# Designing a nanobody against a MarR-type protein

The target is a bacterial HTH marR-type domain-containing protein.

Target sequence: MLQDAQDFLALWKDLINRVVFLEKRYVFCYEDLRLHPSELHVLLAIHNEPEANATRLAARLGVTKGAVSQALKRLEGKGVIIKSVDPSQKNEVTVLFTTVGRRAVESFLTQRSVARQRFHKHLSSLSETEKETLRRFLEEATSFLPLGK

Starting nanobody, numbered sequentially along the chain: DVQLVESGGGLVQPGGSLRLSCAYSGSGVDFYSVDWYRQAPGKERELVAGIRIRFEGSADSTNYADSVKGRFTISRDSAKNTVYLQMNSLKPEDTAVYYCNALAVIGRSAGNYWGQGTQVTVSS

Computed backbone of the complex, before any changes:
């Protein structure tokens, strides 16, 4: 049972440490592809906003444009993405998934579906007031963290 | 092999309506966008409306040329792999051959593919 600010800080620290551990050690495997969390974060950002350029991806992910560029280069070298010109977008370069890349992202999302269902079920059990309080806390916590460079 | 088949064109009076269909298909093909273009005689081909296809977890996004906003609606039936262009309040200026275009990926290759077109004539 949470009693004071120290209990919250301990829970927060444990969550962050687990995330940091996964960022260093986790590898998603799909066929011959081996994808690290930094690559997965970029792939998911493209999935959610396919027309985002490197500047927007960097802002969304909280990292530098250089880090995004390096991840895109690795993903292209692995055959996960390709660059194409979209005539409807005045010849702007668009990042698209290859067939294997699309299947890899879909496989990753399917693998995570159980955890997402559990999370959704838990949120659905909360009152609207509780959900709003949680939402505000997460938004404020994000604003306290320094932006990536 | 990417296939795009347009249908639904025809002759209609001003103020009337038509619905165009573009059936898109291909074995092992991932479709990223399906757009409608039109070309009137002696004019350049121009974008009319487009759909960005999203896979699981995201809604498609749409865009329209200013000349058709409020009159035309583009939509997609993902189960039938078909994009529709509902054209209302048609004007003589809408007379053109309407083409379907798809941005698609096969394996590691991306390309733009065109249908053969369907004629729309708006005349008294």
């Amino acid at each position: 049972m949470l009693q004071d600010a120290q209990d919250f800080l301990a829970l927060w620290k444990d969550l962050i440490n687990r995330v940091v551990f996964l960022e260093k050690r986790y590898v998603f495997c799909y066929e011959d592809l081996r994808l690290h969390p930094s690559e997965l974060h970029v792939l998911l950002a493209i999935h959610n906003e396919p027309e985002a350029n490197a500047t927007r991806l960097a802002a969304r992910l909280g990292v530098t444009k250089g880090a995004v560029s390096q991840a895109l280069k690795r993903l292209e070298g692995k055959g996960v993405i390709i660059k194409s010109v979209d005539p409807s977008q005045k010849n702007e370069v668009t990042v698209l998934f290859t067939t294997v890349g699309r299947r890899a992202v879909e496989s990753f999302l399917t693998q995570r579906s159980v955890a997402r269902q559990r999370f959704h079920k838990h949120l659905s059990s909360l009152s609207e007031t509780e959900k709003e309080t949680l939402r505000r806390f997460l938004e404020e916590a994000t604003s306290f963290l320094p932006l990536g460079k | 092999d990417v296939q795009l088949v347009e249908s639904g064109g025809g002759l209609v009076q001003p103020g009337g309506s038509l619905r165009l269909s573009c059936a898109y298909s291909g074995s092992g093909v991932d479709f990223y966008s399906v757009d409608w273009y039109r070309q009137a005689p002696g004019k350049e081909r121009e974008l009319v409306a487009g759909i960005r296809i999203r896979f699981e977890g995201s809604a498609d996004s749409t865009n329209y040329a200013d000349s058709v906003k409020g009159r035309f609606t583009i939509s997609r039936d993902s189960a039938k792999n078909t994009v529709y262009l509902q054209m209302n309040s048609l004007k003589p200026e809408d007379t053109a051959v309407y083409y379907c275009n798809a941005l698609a990926v096969i394996g590691r290759s991306a390309g733009n593919y065109w249908g053969q077109g369907t004629q729309v004539t708006v005349s008294s």

All structures and binding outcomes here are computed predictions, and none comes from an experiment.

## 1. E to W at position 56

The replacement modeled here is E to W at position 56, and it appears to enhance binding. In CDR2, E56 only grazes target H47 and T110. W56 lies against target H47, F97, R102, V105 and E106, hydrogen bonding to E106 and, through its own backbone, to H47.

The broad indole probably covers this partly hydrophobic patch better than a carboxylate can, even though binder F55 gives up H47 and F97. This variant becomes the parent, the design on which the next replacement is made.

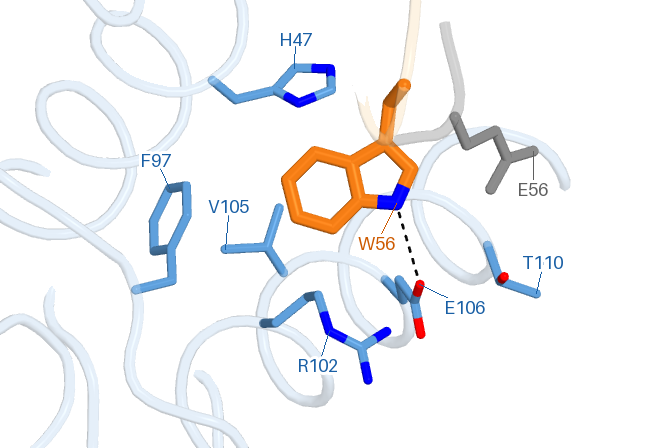
E to W at position 56 is shown near target H47, F97, R102, V105 and E106, with the old side chain gray, the new one orange and target residues blue. The close-ups each come from a single predicted structure, whose polar contacts are dashed; the discussion ignores those that don't recur across predictions.

## 2. R to P at position 54

The variant with R to P at position 54 should bind less tightly than the parent. Binder R54 only brushes target P50 and E51, yet with proline the model cannot place the binder reliably. Proline restricts the backbone and may distort CDR2. R54 stays.

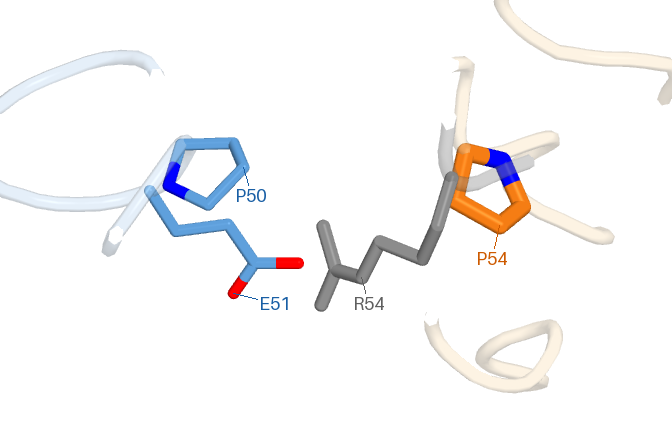
R to P at position 54 is shown with target P50 and E51.

## 3. D to T at position 35

As for D to T at position 35, the binder is predicted to end up binding better. In CDR1, D35 puts a negative charge near target D86. T35 instead rests against target P87 and hydrogen bonds to the backbone of S88.

Binder S33 and L103 now engage target D86, and binder R52 bonds to target T94, while binder L47 and N112 lose contacts. Relief of charge repulsion plausibly lets this loop of the target settle closer. T35 is carried forward.

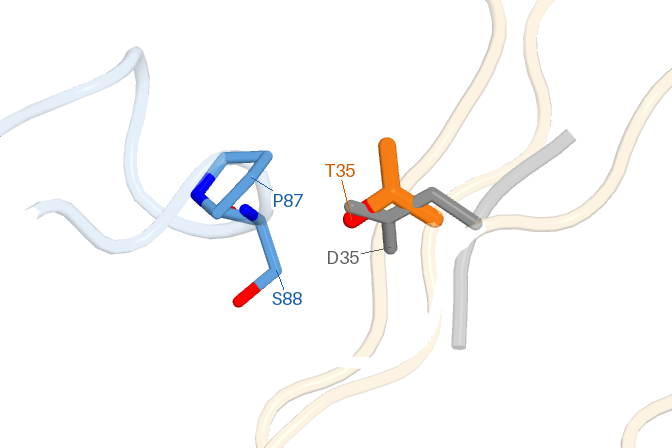
D to T at position 35 is shown with target P87 and S88.

## 4. D to G at position 30

For D to G at position 30, the computed result is a loss of binding relative to the parent. D30 in CDR1 forms a salt bridge with target R102, which glycine hardly reaches. Losing that charge pair is the likely cost, so D30 remains.

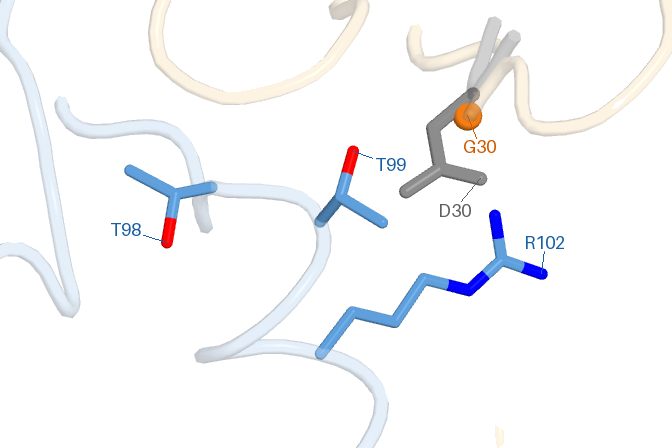
D to G at position 30 is shown with target T98, T99 and R102.

## 5. G to L at position 50

G to L at position 50 is expected to lower affinity. G50 in CDR2 sits just within reach of target S88, and leucine finds no stable partner. Binder S33 and T35 lose their hold on target D86 to S88, despite new contacts from binder L47, R52 and W56. The added bulk may displace that loop, and the parent is kept.

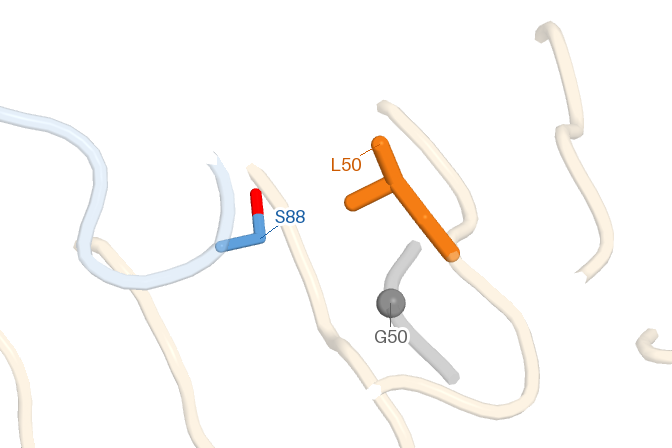
G to L at position 50 is shown with target S88.

## 6. L to I at position 103

For L to I at position 103, predicted binding moves sharply downward. In CDR3, L103 touches target D86 and L96, whereas isoleucine keeps only D86. Binder S33 and T35 also let go of the target loop, although binder R52 gains a salt bridge to target E51.

The two side chains are isomers, so shape seems to matter here beyond hydrophobicity. L103 stays.

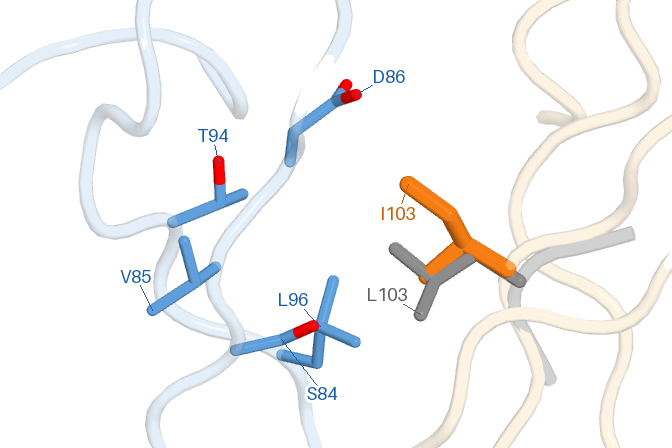
L to I at position 103 is shown with target S84, V85, D86, T94 and L96.

## 7. R to Q at position 52 and L to F at position 103

Modeled together, R to Q at position 52 and L to F at position 103 appear to impair binding. R52 in CDR2 has a salt bridge to target D86 and a hydrogen bond to T94. Glutamine trades both for contact with target Q89.

F103 keeps leucine's partners and adds target V85, but binder T35 loses target P87 and its bond to the S88 backbone. Either replacement could be responsible, and neither is kept.

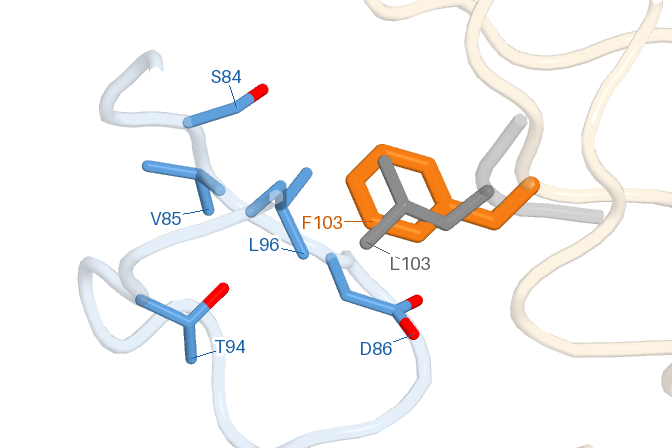
L to F at position 103 is shown with target S84, V85, D86, T94 and L96.

## 8. T to L at position 35

The variant with T to L at position 35 should bind more weakly than the parent. Leucine leans on target S88, but it loses P87 and has no hydroxyl to bond with the S88 backbone. Alongside the aspartate result, this suggests that the site prefers a small, uncharged hydrogen bond donor. T35 remains.

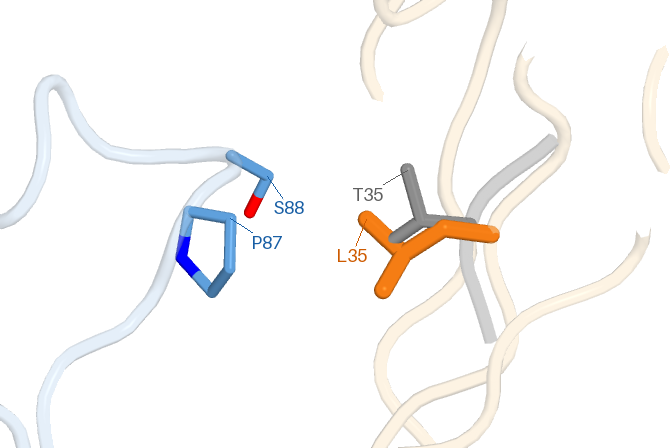
T to L at position 35 is shown with target P87 and S88.

## 9. I to F at position 51

With I to F at position 51, the binder ends up with weaker predicted binding. Both side chains at this CDR2 position only skim target S88, so the contacts do not explain the loss. I51 stays.

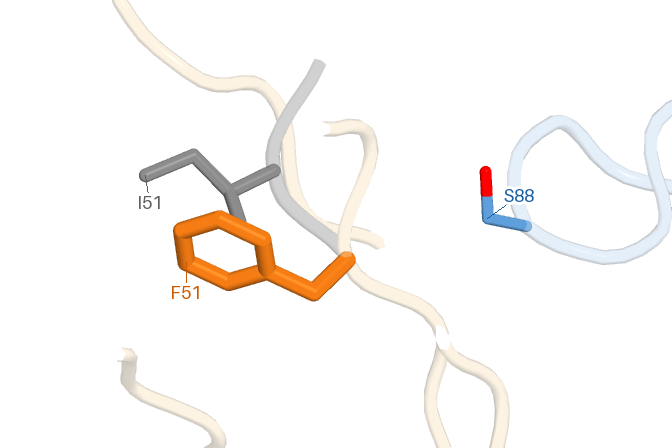
I to F at position 51 is shown with target S88.

## 10. R to H at position 54 and L to V at position 103

For R to H at position 54 with L to V at position 103, the computed result is a loss against the parent. Binder R54 by now touches target P50 and forms a salt bridge with E51. Histidine contacts both, with a hydrogen bond in place of the bridge.

The shorter V103 scarcely reaches target S84 and L96, and binder S33 and T35 again release the target loop. This echoes isoleucine, though the two replacements cannot be separated. Both are dropped.

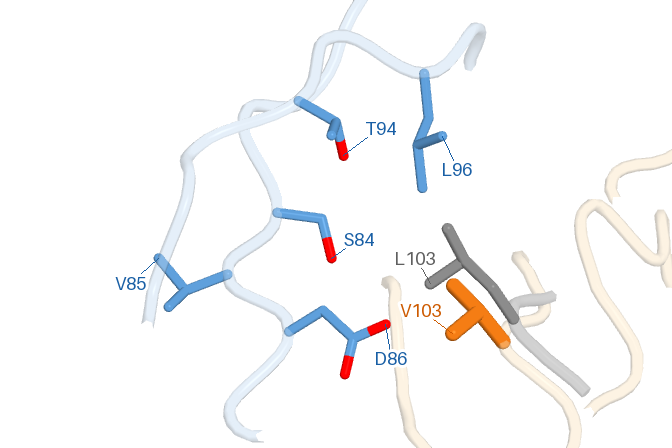
L to V at position 103 is shown with target S84, V85, D86, T94 and L96.

## 11. V to G at position 34 and R to E at position 52

V to G at position 34 with R to E at position 52 is expected to lower affinity greatly. Position 34 in CDR1 is marginal to target S88 either way. Binder E52 bonds to target Q89, but it gives up arginine's links to D86 and T94 and brings a negative charge near E51 and D86.

Repulsion is a likely contributor, and glycine may also loosen the fold. The parent stands.

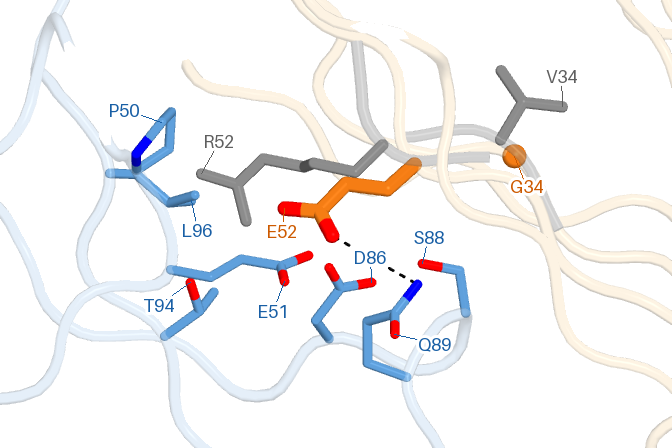
R to E at position 52 and V to G at position 34 are shown with target residues including E51, D86, S88 and Q89.

## 12. R to M at position 54 and V to Q at position 105

For R to M at position 54 with V to Q at position 105, the predicted direction is steeply downward. No trustworthy complex emerges, so the new contacts are unknown. Methionine cannot reproduce the salt bridge to target E51. Glutamine puts a polar group where V105 in CDR3 nestles among target I82, L96 and T98. Either could contribute, and neither is retained.

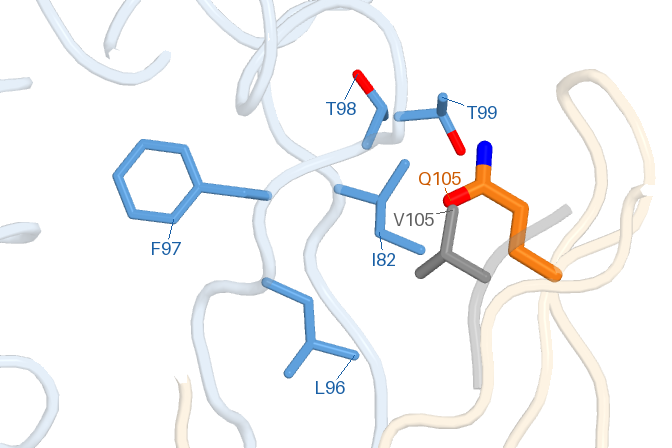
V to Q at position 105 is shown with target I82, L96, F97, T98 and T99.

## 13. Y to F at position 32 and S to Y at position 58

This model combines Y to F at position 32 with S to Y at position 58, and binding appears to improve. F32 in CDR1 still lies against target L96 and F97, without tyrosine's hydrogen bond to the F97 backbone. In CDR2, S58 hardly meets target N48, while Y58 covers both H47 and N48.

Binder R52 and R54 also gain hydrogen bonds to the target backbone at V95 and H47, respectively. Wider CDR2 coverage may explain the gain, but neither replacement is tested alone. Both enter the parent.

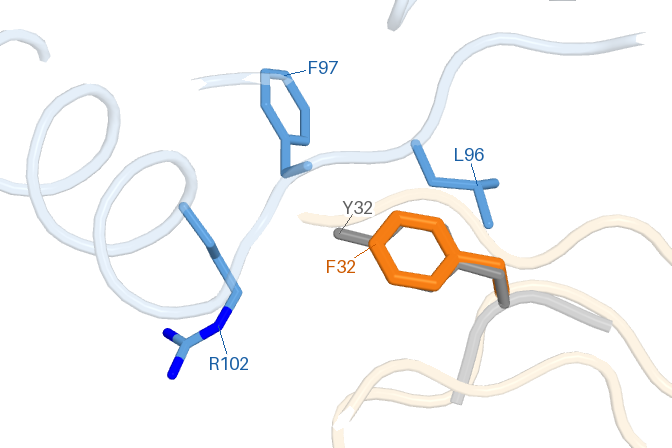
Y to F at position 32 is shown with target L96, F97 and R102.

## 14. L to H at position 103 and A to L at position 110

The variant with L to H at position 103 and A to L at position 110 should bind far less tightly than the parent. In CDR3, L110 makes firmer contact with target I82 and L96 than alanine does. However, binder H103 loses target L96 and only grazes D86, and binder S33 and T35 detach from the target loop.

The resemblance to other variants at position 103 points to histidine without proving it responsible. Both replacements are discarded.

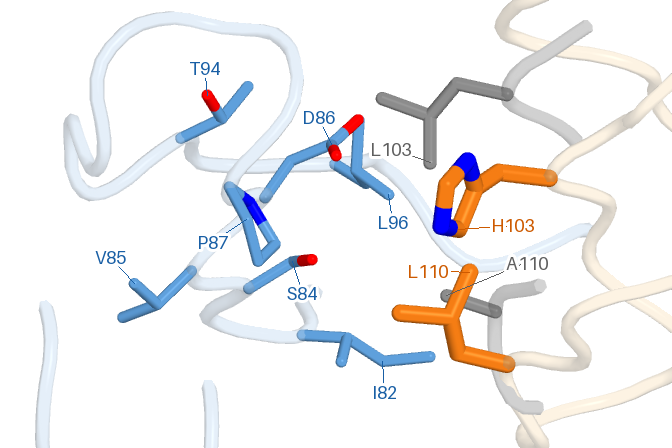
L to H at position 103 and A to L at position 110 are shown with target residues including I82, D86 and L96.

## 15. G to S at position 28

As for G to S at position 28, predicted binding ends up about where it was. This CDR1 position lies at the fringe, and either residue makes only glancing contact with target T99. G28 stays.

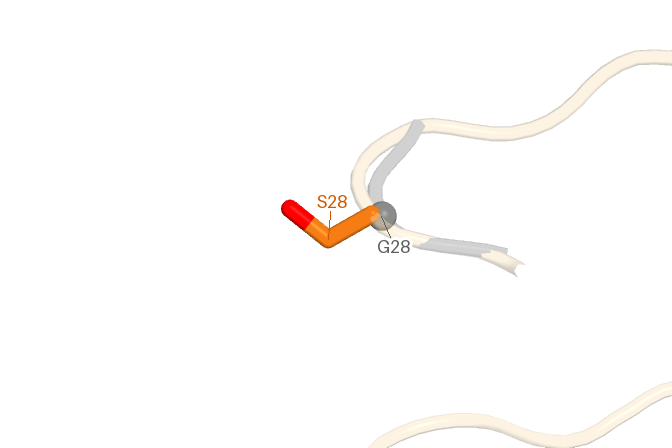
G to S at position 28 is shown, with no target residue close enough to draw.

## What the target wants from a binder

The best design is variant 13, which carries F32, T35, W56 and Y58. Its modeled interface is confident, and it is predicted to bind far better than the start.

Final sequence: DVQLVESGGGLVQPGGSLRLSCAYSGSGVDFFSVTWYRQAPGKERELVAGIRIRFWGYADSTNYADSVKGRFTISRDSAKNTVYLQMNSLKPEDTAVYYCNALAVIGRSAGNYWGQGTQVTVSS

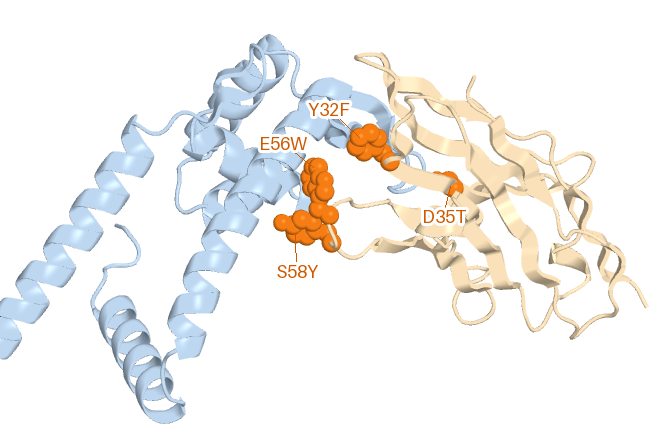
The final complex is shown with the target pale blue, the binder pale orange and side chains that differ from the start as orange spheres.

The predictions favor aromatic coverage of the target surface around H47, F97 and R102, above all by binder W56, flanked by F55 and Y58. Target L96 suits hydrophobic neighbors: binder F32, L103 and V105. Beside them, the backbone of binder G107 hydrogen bonds to target T99.

The favored charges are complementary, with binder D30 facing target R102, R52 facing D86, and R54 facing E51. The target loop from D86 to S88 prefers small hydroxyl side chains, as at binder S33 and T35.

The models argue against acidic residues near target D86, added bulk at binder positions 35, 50 and 51, and proline at 54. They also favor keeping binder L103, since every variant that replaces it loses both predicted binding and the grip of binder T35 on target P87 and the S88 backbone.